# Side-chain replacements in a minibinder against a Cellvibrionales heavy metal-binding domain-containing protein

A helix-borne phenylalanine, flanked by isoleucines and ringed by polar residues, marks the binding site on the target, a heavy metal-binding domain-containing protein from Cellvibrionales. The binder is a helical protein of 79 residues. All structures and effects on binding are computed, not measured.

Target sequence: MPFITDAQFADRTILRTIGVVQGSTVRSKSLPAELSSDHVTLPGAELVTFTADLSEARSQAVDRMKIQAFIQGANAVVSTHFNTSMIDLGATEILVYGTAVIVASPTI

Starting binder: SSDKERLRRLKAMKEEEYEKNRKAYERKGLEDKYKEFMALLDELIEDDESVNEYMDKNPEKMDRMFYLNDEMFEVIFGN

In silico complex, binder last:
């Protein structure tokens, strides 16, 4: 299922607008092993475990949004947006939302 | 849950679309794909877990359902 940040495809006509869809996940904040209390991390170094975890969380949120679009009869999502929020107790919410649509097959 | 109710409505809509377009499904050879899609949809509806949990555990089934759905859109909006 295609999803895009723009409001329309260059090569696909929107036949129907269904409505807003969203997917989210909340991940607990846990210290990776490389950031234990006795560890010193160089300034500006990549936190590889956090990068991997947040990437998985974004993919999960996107899949949940696509599932919501699918169950409402859509075949695409347009005008997608991502939001990352810290919530209480150091948990992180990843939210993605967009407009579920029915699009025609690509022309030519 | 409301997701399961929406899926039951989607199922009913897909059944109605199939019945209205039987000749087009036969002509394009999509009857077996329709049956596969409906079987996957029934598994999703009948599973005890949430839709999100089922699809998280079954990413290949999610991808297959999206693919089959796209094939059936060709019957409705294609010539």
């Amino acid at each position: 299922m295609p999803f895009i940040t723009d409001a329309q495809f260059a090569d696909r006509t929107i036949l129907r607008t269904i409505g807003v869809v969203q997917g989210s996940t909340v991940r607990s904040k846990s210290l990776p092993a490389e950031l234990s209390s006795d560890h010193v991390t160089l300034p500006g170094a990549e936190l590889v475990t956090f990068t991997a975890d947040l990437s998985e969380a974004r993919s999960q949120a996107v899949d949940r949004m696509k599932i919501q679009a699918f169950i409402q009869g859509a075949n695409a999502v347009v005008s997608t947006h991502f939001n990352t929020s810290m919530i209480d107790l150091g948990a992180t919410e990843i939210l993605v939302y967009g407009t579920a649509v029915i699009v025609a097959s690509p022309t030519i | 849950s409301s997701d399961k109710e929406r899926l039951r409505r989607l199922k009913a809509m897909k059944e109605e679309e199939y019945e209205k377009n039987r000749k087009a499904y036969e002509r394009k050879g999509l009857e077996d794909k329709y049956k596969e899609f409906m079987a996957l949809l029934d598994e999703l509806i009948e599973d005890d877990e949430s839709v999100n949990e089922y699809m998280d555990k079954n990413p290949e089934k999610m991808d297959r359902m999206f693919y089959l759905n796209d094939e059936m859109f060709e019957v409705i909006f294609g010539n």

The phenylalanine is target F70, and its neighbours are I67 and I71. Each mutant is compared with the reference, the best design so far, and its replacements are carried forward only if it improves on that design.

## L7Q

L7, in binder helix 1, rests against target I71. Engineered into the reference, L7Q preserves predicted binding. The glutamine still reaches I71, suggesting that its methylene groups can stand in for leucine.

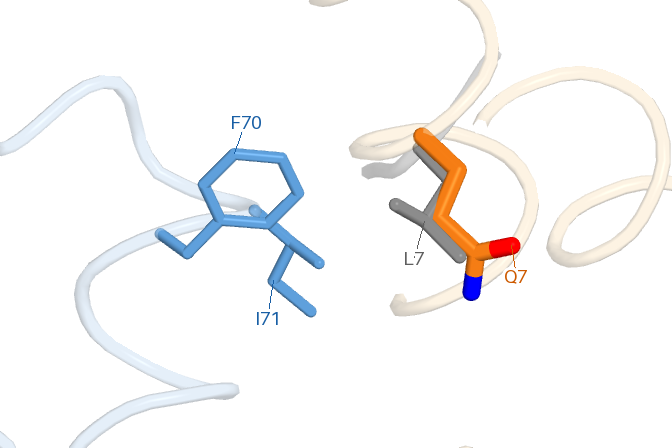
L7Q beside target F70 and I71, with the old side chain gray, the new one orange and target residues blue. Here and below, any dashes link polar atoms that lie close in one sampled model; the text follows the consensus of the predictions, so the two can differ.

## M65W

M65, in binder helix 4, lies against target F70. If M65W is introduced, binding is expected to weaken. Tryptophan keeps that contact, but binder L10 parts from target F70 and binder F66 from target M1. The large ring probably crowds its neighbours.

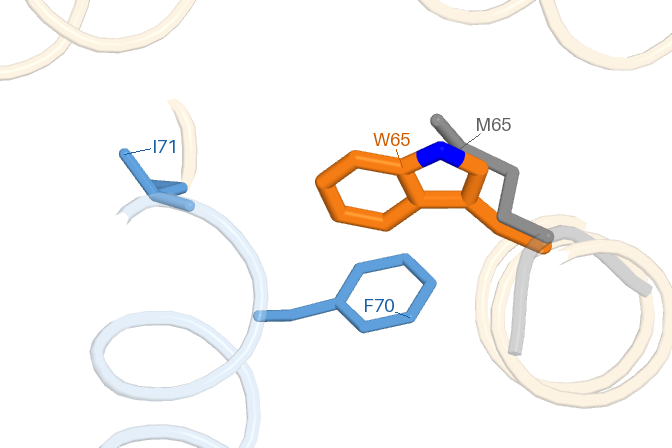
M65W with target F70 and I71.

## M55N and E74I

Binder M55, in helix 3, touches target I67, while E74, in helix 4, hydrogen-bonds to target S105. When M55N and E74I are modelled together, the complex is stabilized, and this mutant becomes the reference.

N55 stays on I67, and I74 only grazes S105. Binder V51 now meets target I67 and I71, and binder M62 meets target F70. Binder L10 leaves I71, and binder D56 loses its polar links to target Q60 and R64. Closer nonpolar packing may outweigh these losses, though neither replacement can be credited alone.

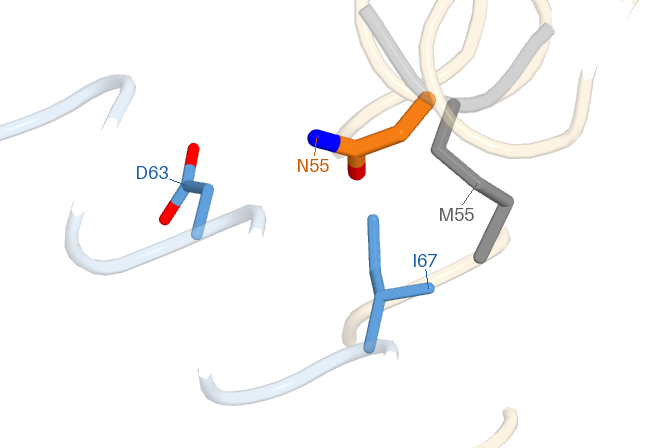
M55N with target D63 and I67.

## D3E

D3, in binder helix 1, hydrogen-bonds to target Q68 and touches I71. The D3E mutant is predicted to bind less tightly than the reference. Glutamate retains the charge and the I71 contact but loses the hydrogen bond, probably because the extra methylene misplaces the carboxylate.

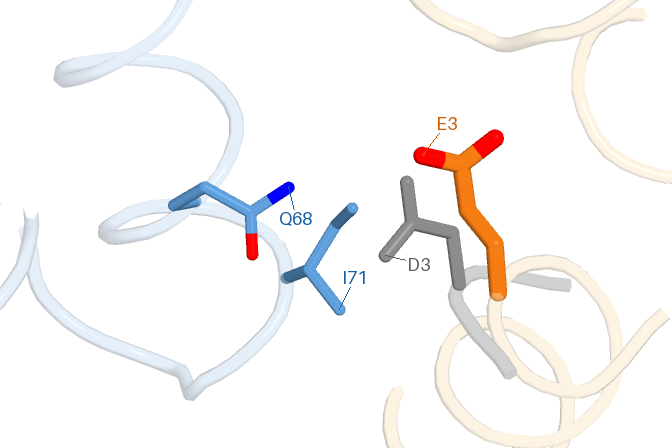
D3E with target Q68 and I71.

## D3Y

The same binder aspartate, the partner of target Q68 and I71, becomes tyrosine. Per the model, binding after D3Y falls far below that of the reference. The ring touches I71 but makes no bond to Q68, while binder V51 separates from I71 and binder M62 from target F70. Its bulk appears to disturb packing well beyond position 3.

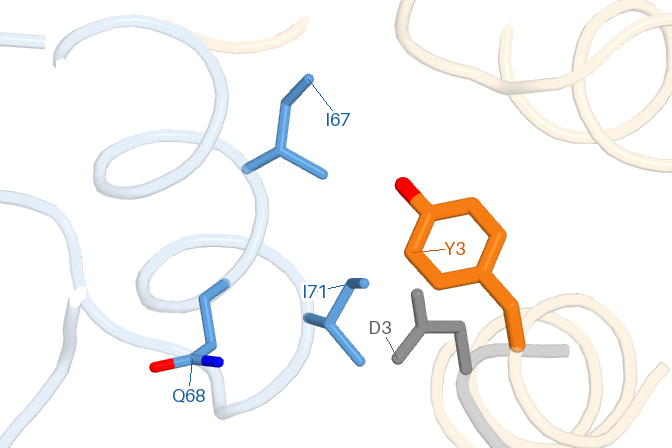
D3Y with target I67, Q68 and I71.

## F37D and D70T

Binder F37, in helix 2, sits against target F70. Binder D70, in helix 4, forms a salt bridge with target R12 and a hydrogen bond with N75. Where F37D and D70T are made, predicted affinity drops sharply.

Neither new residue keeps a stable hold on the target. Binder L41 takes over from M62 against target F70, and binder D56 regains its salt bridge to target R64. Swapping an aromatic ring for a charge beside the hydrophobic patch is plausibly costly, but the replacements are not tested separately.

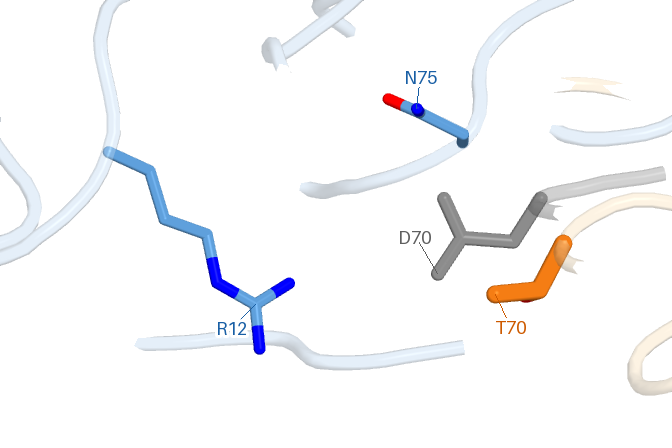
D70T with target R12 and N75.

## N69V

N69, in binder helix 4, contacts target F70 and hydrogen-bonds to the backbone of target A74. Built into the reference, N69V loosens computed binding. Valine still touches F70, but its side chain cannot hydrogen-bond, which likely explains the decline.

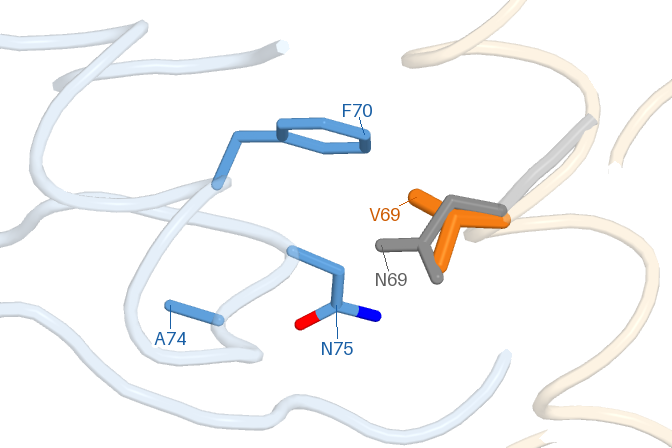
N69V with target F70, A74 and N75.

## M38I and D70S

Binder M38, in helix 2, has no lasting target contact, whereas binder D70 pairs with target R12 and N75. If M38I and D70S are introduced, binding is expected to stay about the same.

I38 remains off the interface, and S70 bonds to N75 without the salt bridge. Among other shifts, binder R6 gains a hydrogen bond to target Q68 as binder N69 loses its bond to target A74. The gains and losses may cancel.

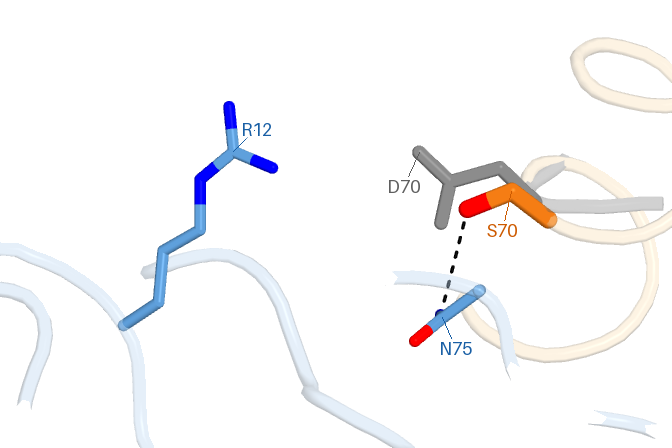
D70S with target R12 and N75.

## F66E and F73M

In binder helix 4, F66 lies across target M1, K66, I67 and F70, and F73 touches target N75 and I102. When F66E and F73M are modelled, the complex is strongly destabilized.

M73 keeps the old partners. E66 bonds to the M1 backbone and touches F70, but gives up K66 and I67. Binder N69 also loses its bond to target A74, although binder R6 gains one to target Q68. Lost aromatic packing at binder position 66 is a likely cause, but a contribution from F73M cannot be excluded.

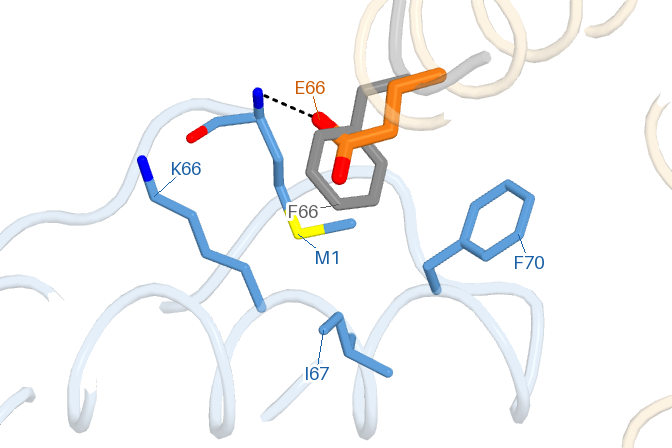
F66E with target M1, K66, I67 and F70.

## N52F

N52, in binder helix 3, leans on target R64. In the model, the N52F mutant binds less tightly than the reference. Phenylalanine keeps R64 and also reaches target I67, so the contacts do not explain the result.

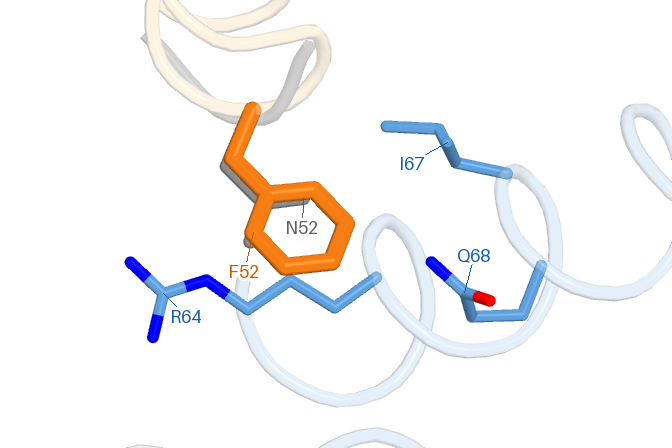
N52F with target R64, I67 and Q68.

## R6Q and N52I

Binder R6, in helix 1, touches target I71, and binder N52 touches target R64. After R6Q and N52I, modelled binding moves downward. Each new residue keeps its predecessor's partner, leaving no evident cause in the contacts and no way to assign the loss from this mutant alone.

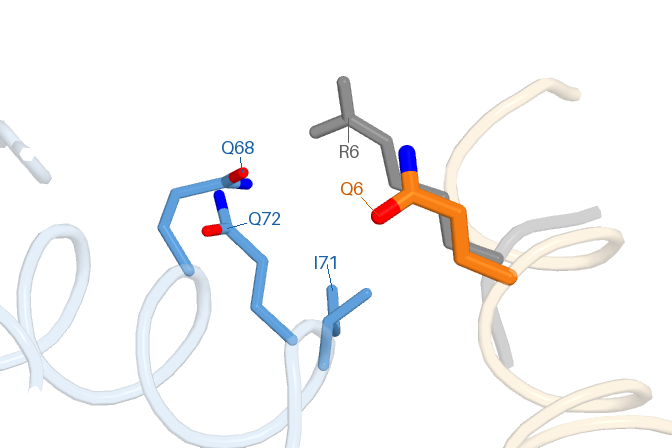
R6Q with target Q68, I71 and Q72.

## D56E

D56, in binder helix 3, only brushes target Q60. Where D56E is made, predicted affinity is preserved. The longer side chain hydrogen-bonds to Q60 and forms a salt bridge with target R64, while binder V51 loses target I71. Competition from water may limit what these polar links are worth.

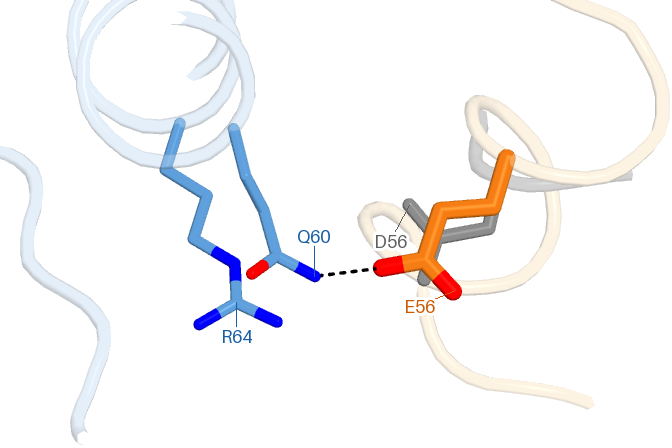
D56E with target Q60 and R64.

## F66Y

Binder F66, which spans target M1, K66, I67 and F70, becomes tyrosine. Engineered into the reference, F66Y tightens predicted binding, and it is carried forward with M55N and E74I.

Tyrosine retains M1, K66 and F70, though not I67. Binder R6 bonds to target Q68 and binder L10 returns to target I71, while binder V51 and M62 leave I71 and F70, respectively. The hydroxyl may suit the polar rim while the ring maintains packing, but it shows no hydrogen bond to the target.

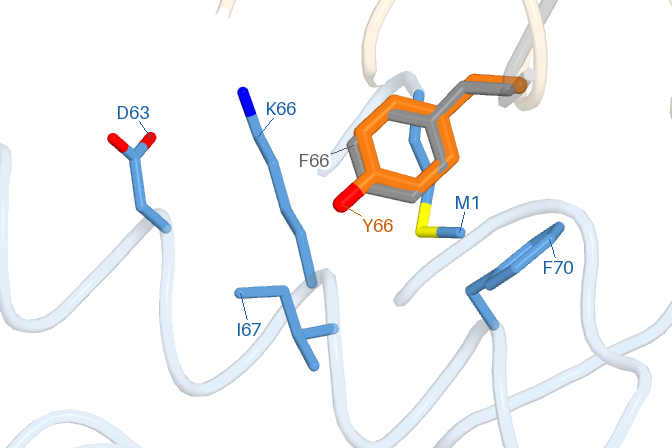
F66Y with target M1, D63, K66, I67 and F70.

## M65L and D70S

Binder M65 contacts target F70, and binder D70 engages target R12 and N75. If M65L and D70S are introduced into the new reference, little change in binding is predicted. Leucine stays against F70, and serine both touches and hydrogen-bonds to N75. The R12 salt bridge again seems dispensable.

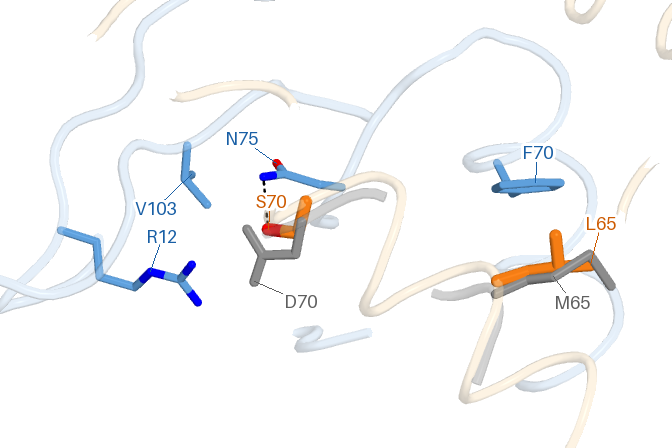
D70S and M65L with target R12, F70, N75 and V103.

## D70E

Binder D70, paired with target R12 and N75, is lengthened to glutamate. When D70E is modelled, the complex is destabilized. Those pairings survive, but binder L7 loses target F70, binder Y66 loses target K66, and binder N69 loses its bond to target A74. Accommodating the longer chain may push the binder out of position.

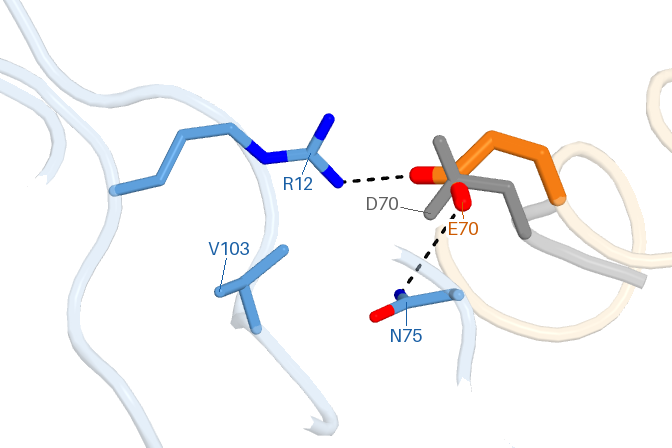
D70E with target R12, N75 and V103.

## M65L

Binder M65, adjoining target F70, is now replaced on its own. The M65L mutant is computed to bind about as tightly as the reference. Leucine maintains the contact, so a medium-sized nonpolar side chain appears sufficient. This also suggests that D70S has little effect in the earlier pairing with M65L.

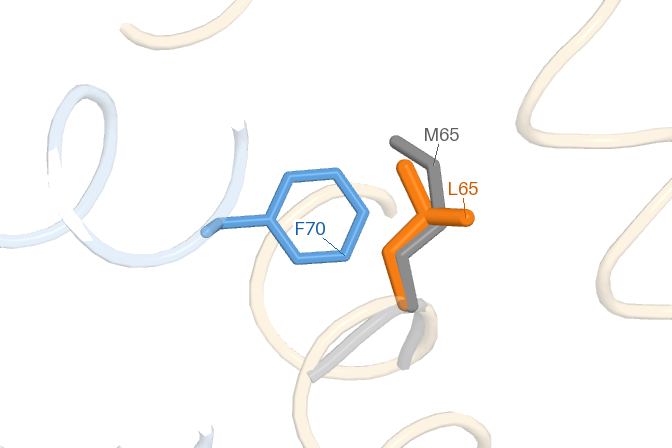
M65L with target F70.

## N52I

Binder N52, resting on target R64, becomes isoleucine. Per the model, binding after N52I moves neither up nor down appreciably. Isoleucine keeps the R64 contact. This points to R6Q as the source of the earlier loss with R6Q and N52I, although the reference has since acquired F66Y.

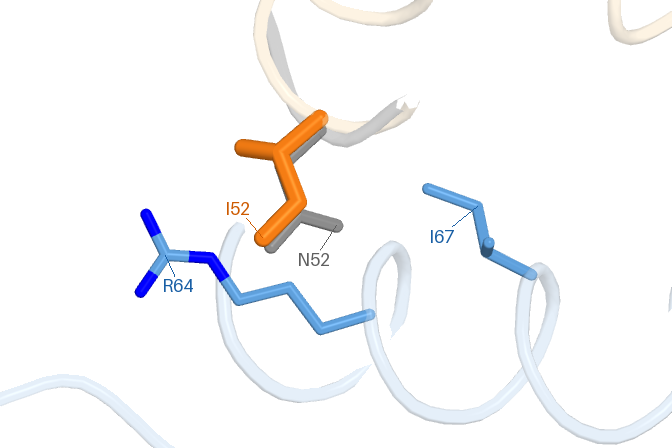
N52I with target R64 and I67.

## The design carrying M55N, F66Y and E74I

The best design overall combines M55N, F66Y and E74I. It is predicted to bind far better than the starting binder, and its interface is modelled with confidence. In this model, binder N55 also hydrogen-bonds to target D63.

Final binder: SSDKERLRRLKAMKEEEYEKNRKAYERKGLEDKYKEFMALLDELIEDDESVNEYNDKNPEKMDRMYYLNDEMFIVIFGN

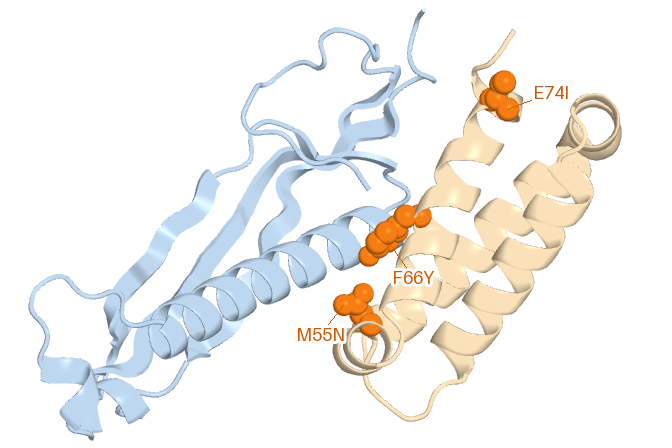
The whole final complex, with the target pale blue, the binder pale orange and the side chains from M55N, F66Y and E74I as orange spheres.

## What the target wants from a binder

The predictions favour a nonpolar cover over target F70 and I71, supplied by binder L7, L10, F37, L41, M65 and Y66. Binder position 66 suits an aromatic ring, with tyrosine preferred to phenylalanine, and position 65 accepts methionine or leucine. Binder V51 and N55 cover target I67, while binder F73 and F77 extend the interface to the strand bearing target I102. Asparagine at binder position 55 and isoleucine at 74 are supported only as a pair.

Around this patch, the predictions favour short polar side chains: aspartate at binder position 3 for target Q68, asparagine at 69 for the target A74 backbone, and aspartate or serine at 70 for target N75. Arginine is probably worth keeping at binder position 6.

They disfavour large rings at binder positions 3, 52 and 65, glutamate at 3 or 70, and valine at 69. Acids in place of the rings at 37 and 66 also look harmful, though that evidence comes from paired replacements. An added salt bridge to target R64 brings no predicted gain, so the fit around the central hydrophobic patch appears to matter more than extra contacts at its edge.